The target is the Glcg protein, or possibly one domain of it: MENTIKTRALTHKGTMKMLEAAIAEAEKIGQPQCIVIVDASGELLAEVRMSGAKFLSRKSARSKALTASSIGAPTTNIPEAVRPFIASATGGDVTGLPGGLPIISESTLLGGIGVGSGSGNQDIAVAKAALAAIGAETDFA

The starting design is an 84-residue minibinder: SSEFDDDGSGGVSKAEAARLAAEMMEEFEAEYPDEPSKDEIAAELQEVFNKMIEHAEEFPSPEQFKRFQKAMMDQIMRHIRSRN

The site is a mostly helical, largely hydrophobic surface that the binder covers with two helices and the loop between them. Lys51, His55 and Glu58 of binder helix 2, with Phe59 in the loop, lie against target Pro79, Ala81, Val82 and Phe85. Binder helix 3 runs from target Ser70, Ile71 and Ile78, across Leu66, Ile86 and Val94, to Ala89, Thr90 and Gly91.

Nothing here has been measured; every structure and every effect is a prediction. Each trial edits the binder and is compared with the reference, meaning the best design so far.

Trial 1 changes Glu58 to Met and Phe59 to Ile, where helix 2 runs into the loop. Both original residues rest on target Pro79. Predicted affinity decreases sharply, and the binder can no longer be placed reliably on the target. Aromatic rings stack well on proline, so losing the Phe is a plausible cause, but the two edits cannot be separated.

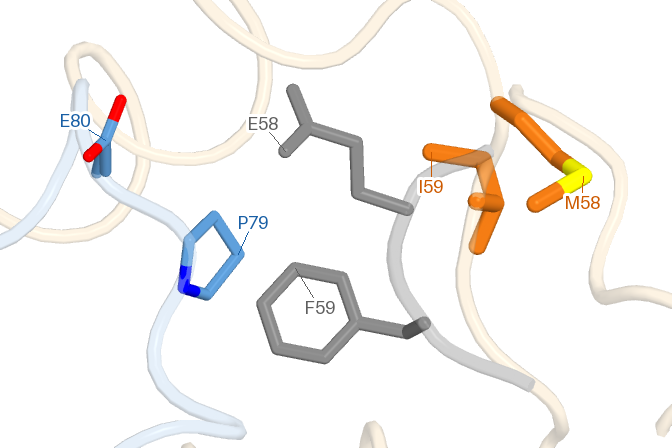
Glu58 to Met and Phe59 to Ile, laid onto the reference pose, with old side chains gray, new ones orange, and target Pro79 and Glu80 blue. In every panel, a dashed line is a polar contact in that particular model; the discussion ignores those that don't recur across predictions.

Trial 2 changes Phe68 to Leu in helix 3, where the ring contacts target Ile71, Ile78 and Ile86. The edit is predicted to strengthen binding greatly, and this design becomes the reference. Leu reaches the same isoleucines, although binder Ala71 eases away from target Ser70. The contacts alone do not explain the gain; perhaps Leu fits among these branched side chains more comfortably than a rigid ring.

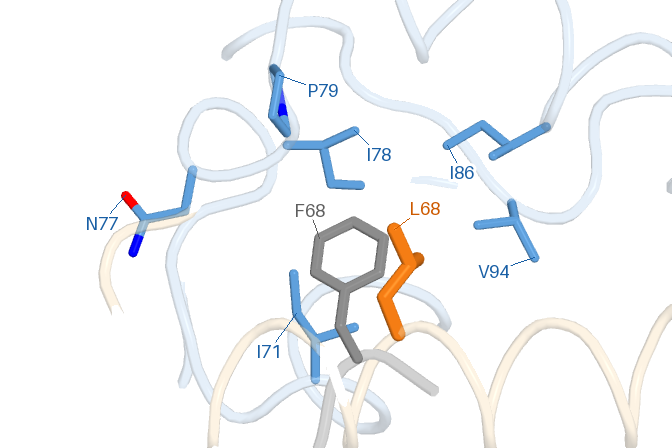
Phe68 to Leu, among target Ile71, Ile78 and Ile86.

Trial 3 edits both helices, with His55 to Ile and Arg67 to Val. The His lies on target Ala81 and Val82, and the Arg on target Ile71. The calculation strongly disfavors the pair and gives no dependable binding arrangement. Both replacements are beta-branched and may lack the shape or reach of the originals, though either could be responsible.

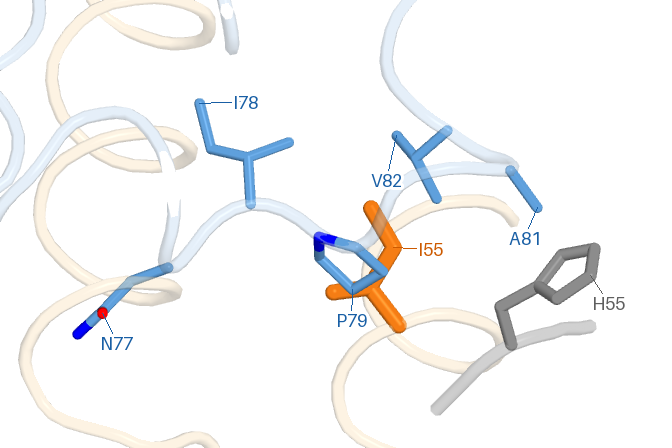
His55 to Ile, overlaid on the reference pose near target Pro79, Ala81 and Val82.

In trial 4 the edit is Pro60 to Tyr, at a loop position touching target Asn77. The variant ranks lower. Tyr keeps that contact and also reaches Ala141 at the end of the target chain. Proline restricts the backbone, so I suspect that its hold on the loop is worth more than an extra peripheral contact.

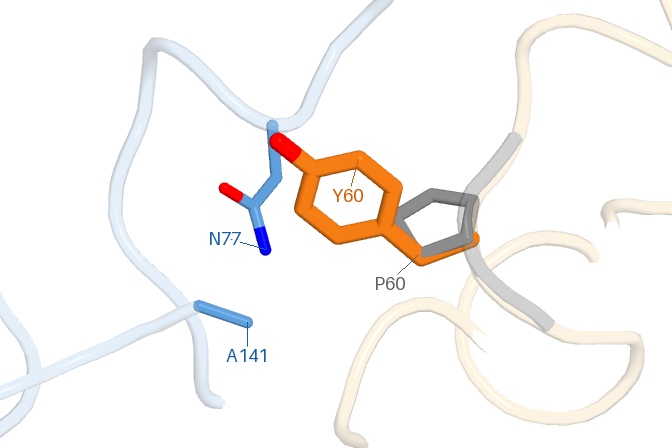
Pro60 to Tyr, with target Asn77 and Ala141.

Trial 5 changes Gln64 to Thr, early in helix 3, where the Gln only grazes target Ile71, Gly72, Ala73 and Asn77. Predicted affinity is essentially unchanged, and the reference stays. Thr just brushes target Ala73, so one marginal polar side chain seems to have replaced another.

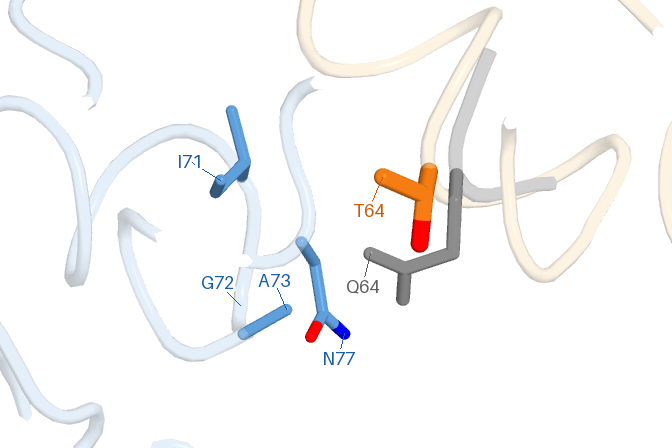
Gln64 to Thr, beside target Ile71, Gly72, Ala73 and Asn77.

Trial 6 combines Lys51 to Phe and Met52 to Leu in helix 2. The Lys lies against target Phe85, while the Met scarcely reaches target Val82. Together the edits are expected to reduce affinity. Both new residues contact Val82 and the new ring also meets Phe85. Elsewhere, binder Val48 gains target Phe85 and binder Gln75 gains target Asp93, but binder Ile76 leaves target Ala89. Added bulk on one helix may shift how the other sits, although neither edit is tested alone.

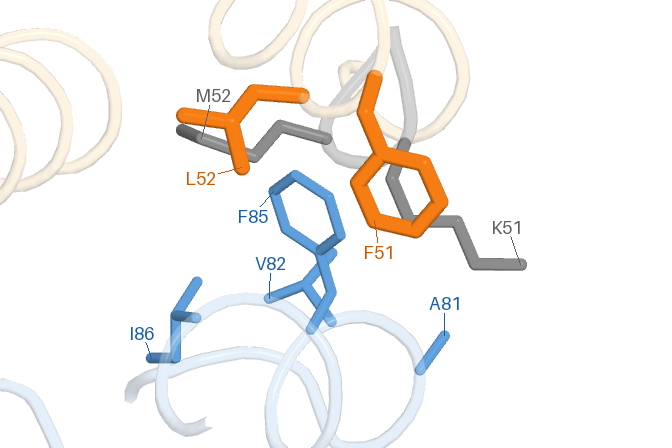
Lys51 to Phe and Met52 to Leu, facing target Ala81, Val82, Phe85 and Ile86.

Trial 7 changes Gln64 to Tyr, at the position that skims target Ile71 through Ala73 and Asn77. This is predicted to weaken binding substantially. Yet the Tyr packs against target Ile71, Ala73 and Asn77 and hydrogen-bonds to the backbone of Asn77 and Ile78. These contacts do not account for the loss; possibly the ring is too large to fit here without strain.

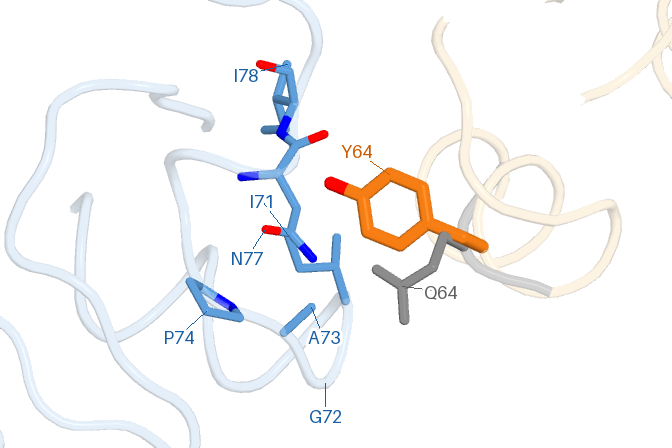
Gln64 to Tyr, with target Ile71, Ala73, Asn77 and Ile78.

Trial 8 moves to the far end of helix 3 with His79 to Leu, where the His sits on target Thr90. The two designs rank about equally, and the edit is not kept. Leu makes the same contact, which suggests that the imidazole's particular chemistry is not needed.

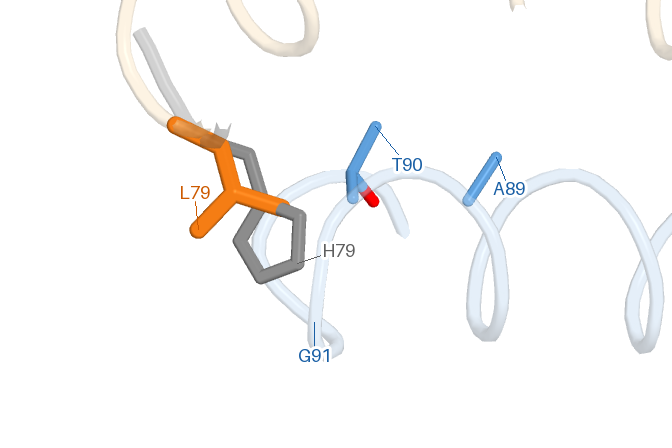
His79 to Leu, near target Ala89, Thr90 and Gly91.

Trial 9 pairs Lys51 to Met with Gln64 to Tyr. The Lys contacts target Phe85, and the Gln lies loosely around target Ala73. The design ranks far lower. Met holds on to Phe85, while Tyr now contacts only Ala73. Since Tyr was strongly disfavored by itself, it is the likelier cause, and Met evidently does not compensate.

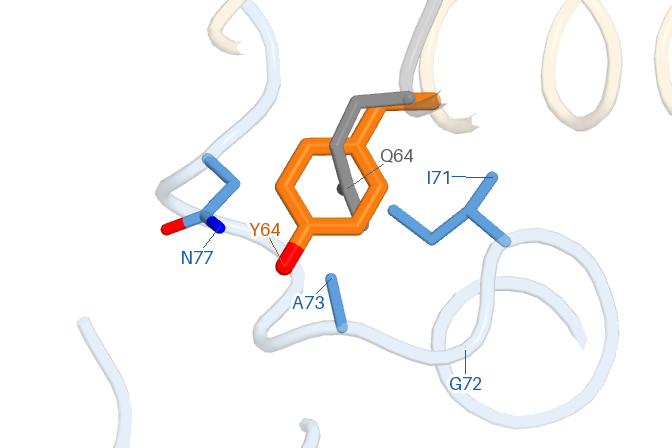
Gln64 to Tyr, alongside target Ile71, Gly72, Ala73 and Asn77.

Trial 10 changes Ser9 to Glu and Ala71 to Leu. The Ser is in a loop with no lasting target contact, and the Ala, in helix 3, only just reaches target Ser70 and Val94. Predicted affinity increases, and both edits enter the reference. Leu now packs against target Thr67, Ser70 and Val94. Binder Lys51 also picks up target Ala81 and Val82, and binder Gln64 hydrogen-bonds to target Asn77. The Glu still has no stable partner, so Leu filling spare space is the natural reading, though this trial does not isolate it.

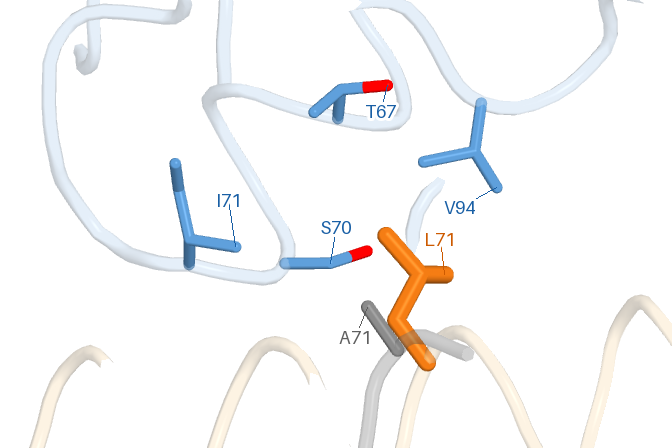
Ala71 to Leu, with target Thr67, Ser70, Ile71 and Val94.

Trial 11 makes the edits Phe59 to Ile and Leu68 to Val. The Phe covers target Pro79 and Val82, and the Leu meets target Ile71 and Ile78. The combination is heavily disfavored by the calculation, leaving no trustworthy model of the complex. Both positions stay hydrophobic but become smaller and beta-branched, so shape probably matters at one or both.

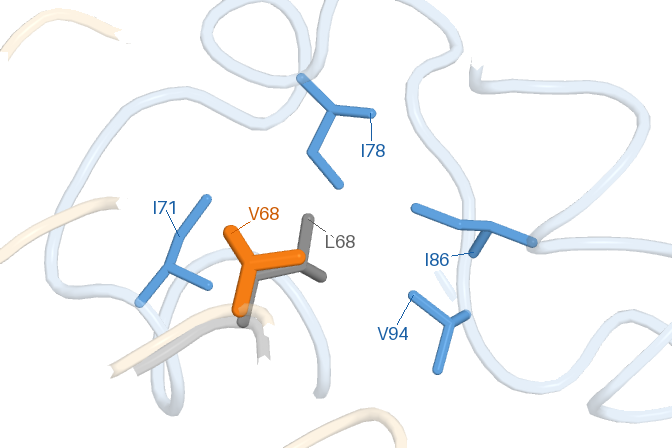
Leu68 to Val, superimposed on the reference pose among target Ile71, Ile78, Ile86 and Val94.

Trial 12 changes Gln64 to Ser and Ile76 to Leu, both in helix 3. The Gln hydrogen-bonds to target Asn77, and the Ile rests on target Ala89. The pair is predicted to weaken binding. Leu still touches Ala89, but Ser makes no persistent contact, and binder Lys51 loses target Ala81 and Val82. Ser may simply be too short, although a cost from the Leu cannot be excluded.

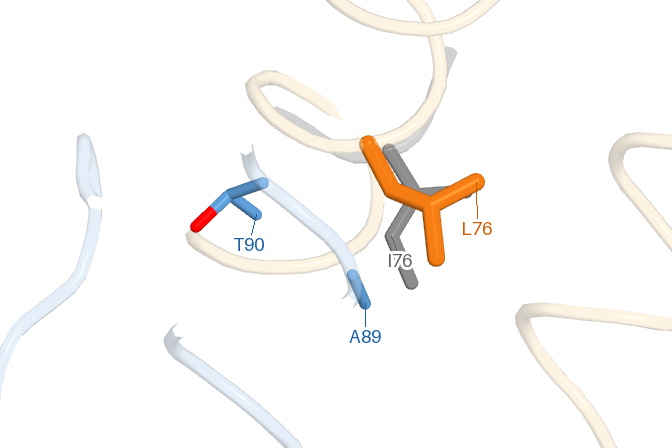
Ile76 to Leu, beside target Ala89 and Thr90.

In trial 13 the edit is Arg78 to His, at a helix 3 position with no consistent target contact. Predicted affinity decreases. His does not engage the target either, so the contacts offer no explanation. Arg is the better helix former and might attract target Asp93 from a distance, but both ideas are conjecture.

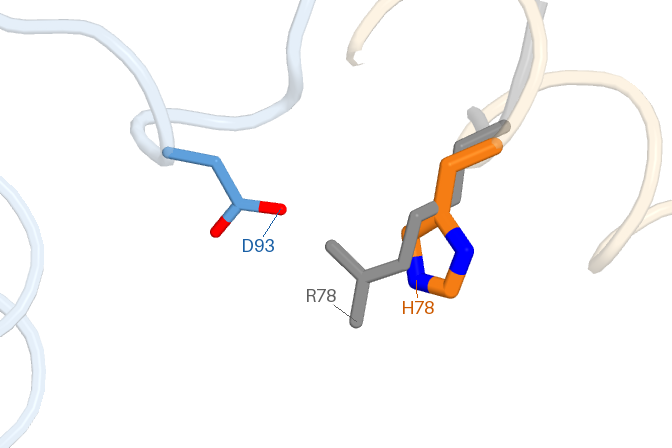
Arg78 to His, with target Asp93.

Trial 14 changes Leu71 to Asn, replacing the side chain that lies on target Thr67, Ser70 and Val94. It is expected to reduce affinity severely. Asn touches and hydrogen-bonds to Ser70 but gives up Thr67 and Val94. Binder Arg67 also loses its hydrogen bond to the backbone of target Ser70, and binder Lys51 loses target Ala81. Because Asn and Leu are similar in size, this single edit argues that nonpolar packing is what counts here.

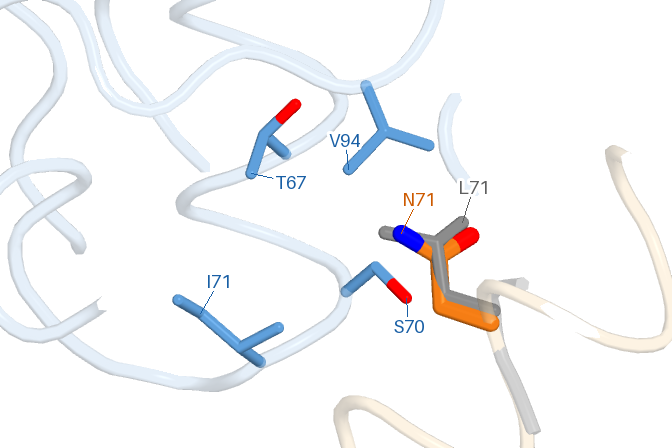
Leu71 to Asn, facing target Thr67, Ser70, Ile71 and Val94.

Trial 15 combines Phe59 to Ile with Gln75 to Phe. The loop Phe sits on target Pro79 and Val82, while the Gln extends from helix 3 to target Leu66, Thr90 and Val94. The variant ranks much lower, and its placement is too uncertain to read contacts. A ring may crowd position 75, but every design carrying Phe59 to Ile has fared this way. That casts suspicion on the shared edit without proving it responsible.

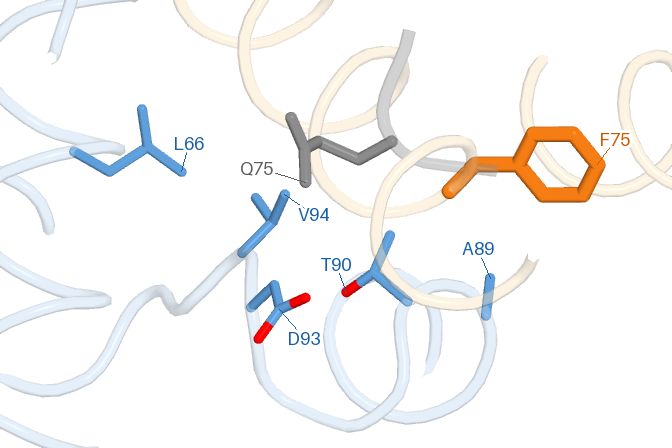
Gln75 to Phe, laid onto the reference pose near target Leu66, Thr90 and Val94.

Trial 16 changes Glu58 to Ile and Arg67 to Tyr. The Glu touches target Pro79, and the Arg lies along target Ile71 while hydrogen-bonding to the Ser70 backbone. Predicted affinity decreases steeply, with no well-defined complex. Tyr is unlikely to reproduce the flexible stalk and hydrogen-bonding tip of Arg, though losing the Glu may also matter.

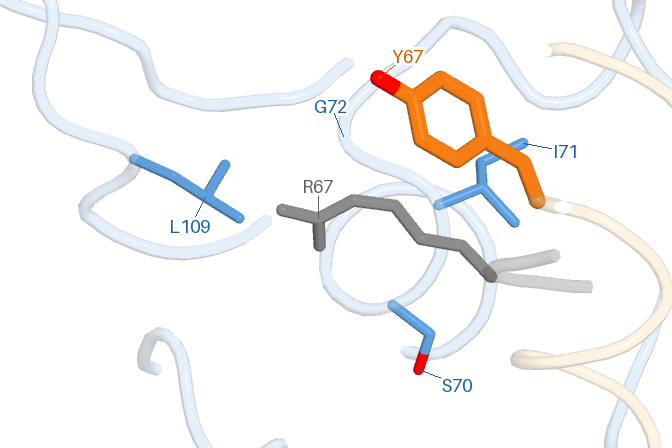
Arg67 to Tyr, overlaid on the reference pose with target Ser70, Ile71, Gly72 and Leu109.

Trial 17 changes Gln64 to Ile and Ile76 to Thr, replacing the hydrogen-bond partner of target Asn77 and the residue resting on target Ala89. The pair is expected to enhance affinity and is carried into the reference. The new Ile packs against target Ala73, while the Thr only skims target Ala89 and Thr90. Binder Val48, Met52 and His79 gain contacts with target Phe85, Val82 and Gly91, respectively. A compact hydrophobe at one end of helix 3 and less bulk toward the other may let both helices settle, but the credit cannot be divided.

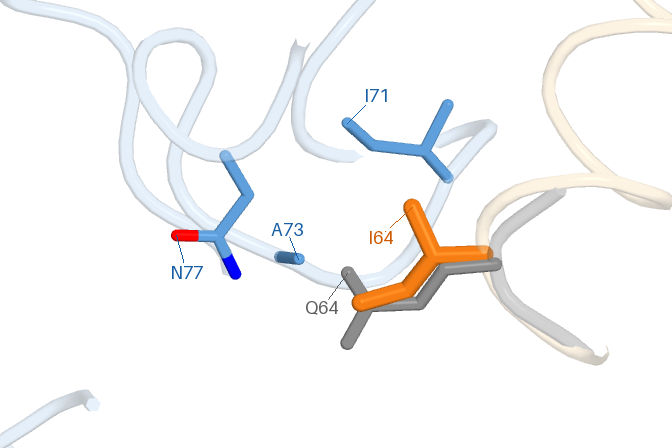
Gln64 to Ile, with target Ile71, Ala73 and Asn77.

The design from trial 17 is the best overall. It carries Ser9 to Glu, Gln64 to Ile, Phe68 to Leu, Ala71 to Leu and Ile76 to Thr, ranks far higher than the start, and has a confidently predicted interface.

Its sequence is: SSEFDDDGEGGVSKAEAARLAAEMMEEFEAEYPDEPSKDEIAAELQEVFNKMIEHAEEFPSPEIFKRLQKLMMDQTMRHIRSRN

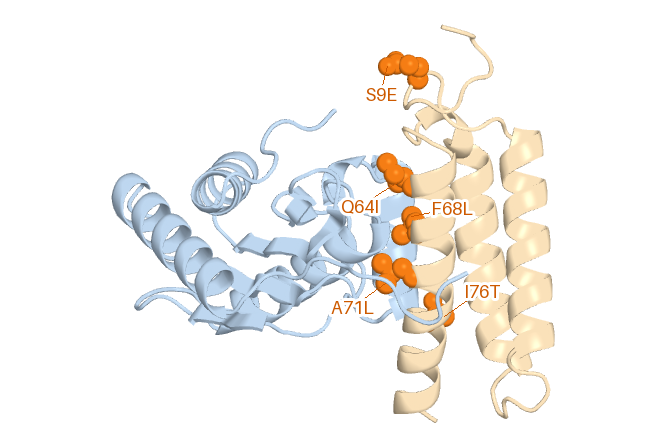
The whole final complex, with the target pale blue, the binder pale orange, and side chains that differ from the start as orange spheres.

Against this target, the predictions favor well-fitted aliphatic side chains along binder helix 3. The clearest cases are Leu68, preferred to Phe against target Ile71 and Ile78, and binder Leu71, much preferred to Asn against target Leu66, Thr67, Ser70 and Val94. Binder Met72 and Gln75 continue this surface over target Thr90 and Val94, and binder Arg67 adds a hydrogen bond to the target Ser70 backbone. Toward the ends of the helix, Ile64 is favored together with Thr76, position 79 accepts His or Leu, and Arg78 is preferred to His.

On the other side, the predictions favor keeping binder Lys51, His55, Glu58 and Phe59 over target Pro79, Ala81, Val82 and Phe85, although that evidence comes only from paired edits. They also favor keeping Pro60 in the binder's loop. They argue against Tyr at binder positions 60 and 64, a polar residue at 71 and, less certainly, smaller beta-branched residues at 59, 67 and 68. Extra contacts or hydrogen bonds do not by themselves raise predicted affinity; the side chain's size and shape have to suit the space it enters.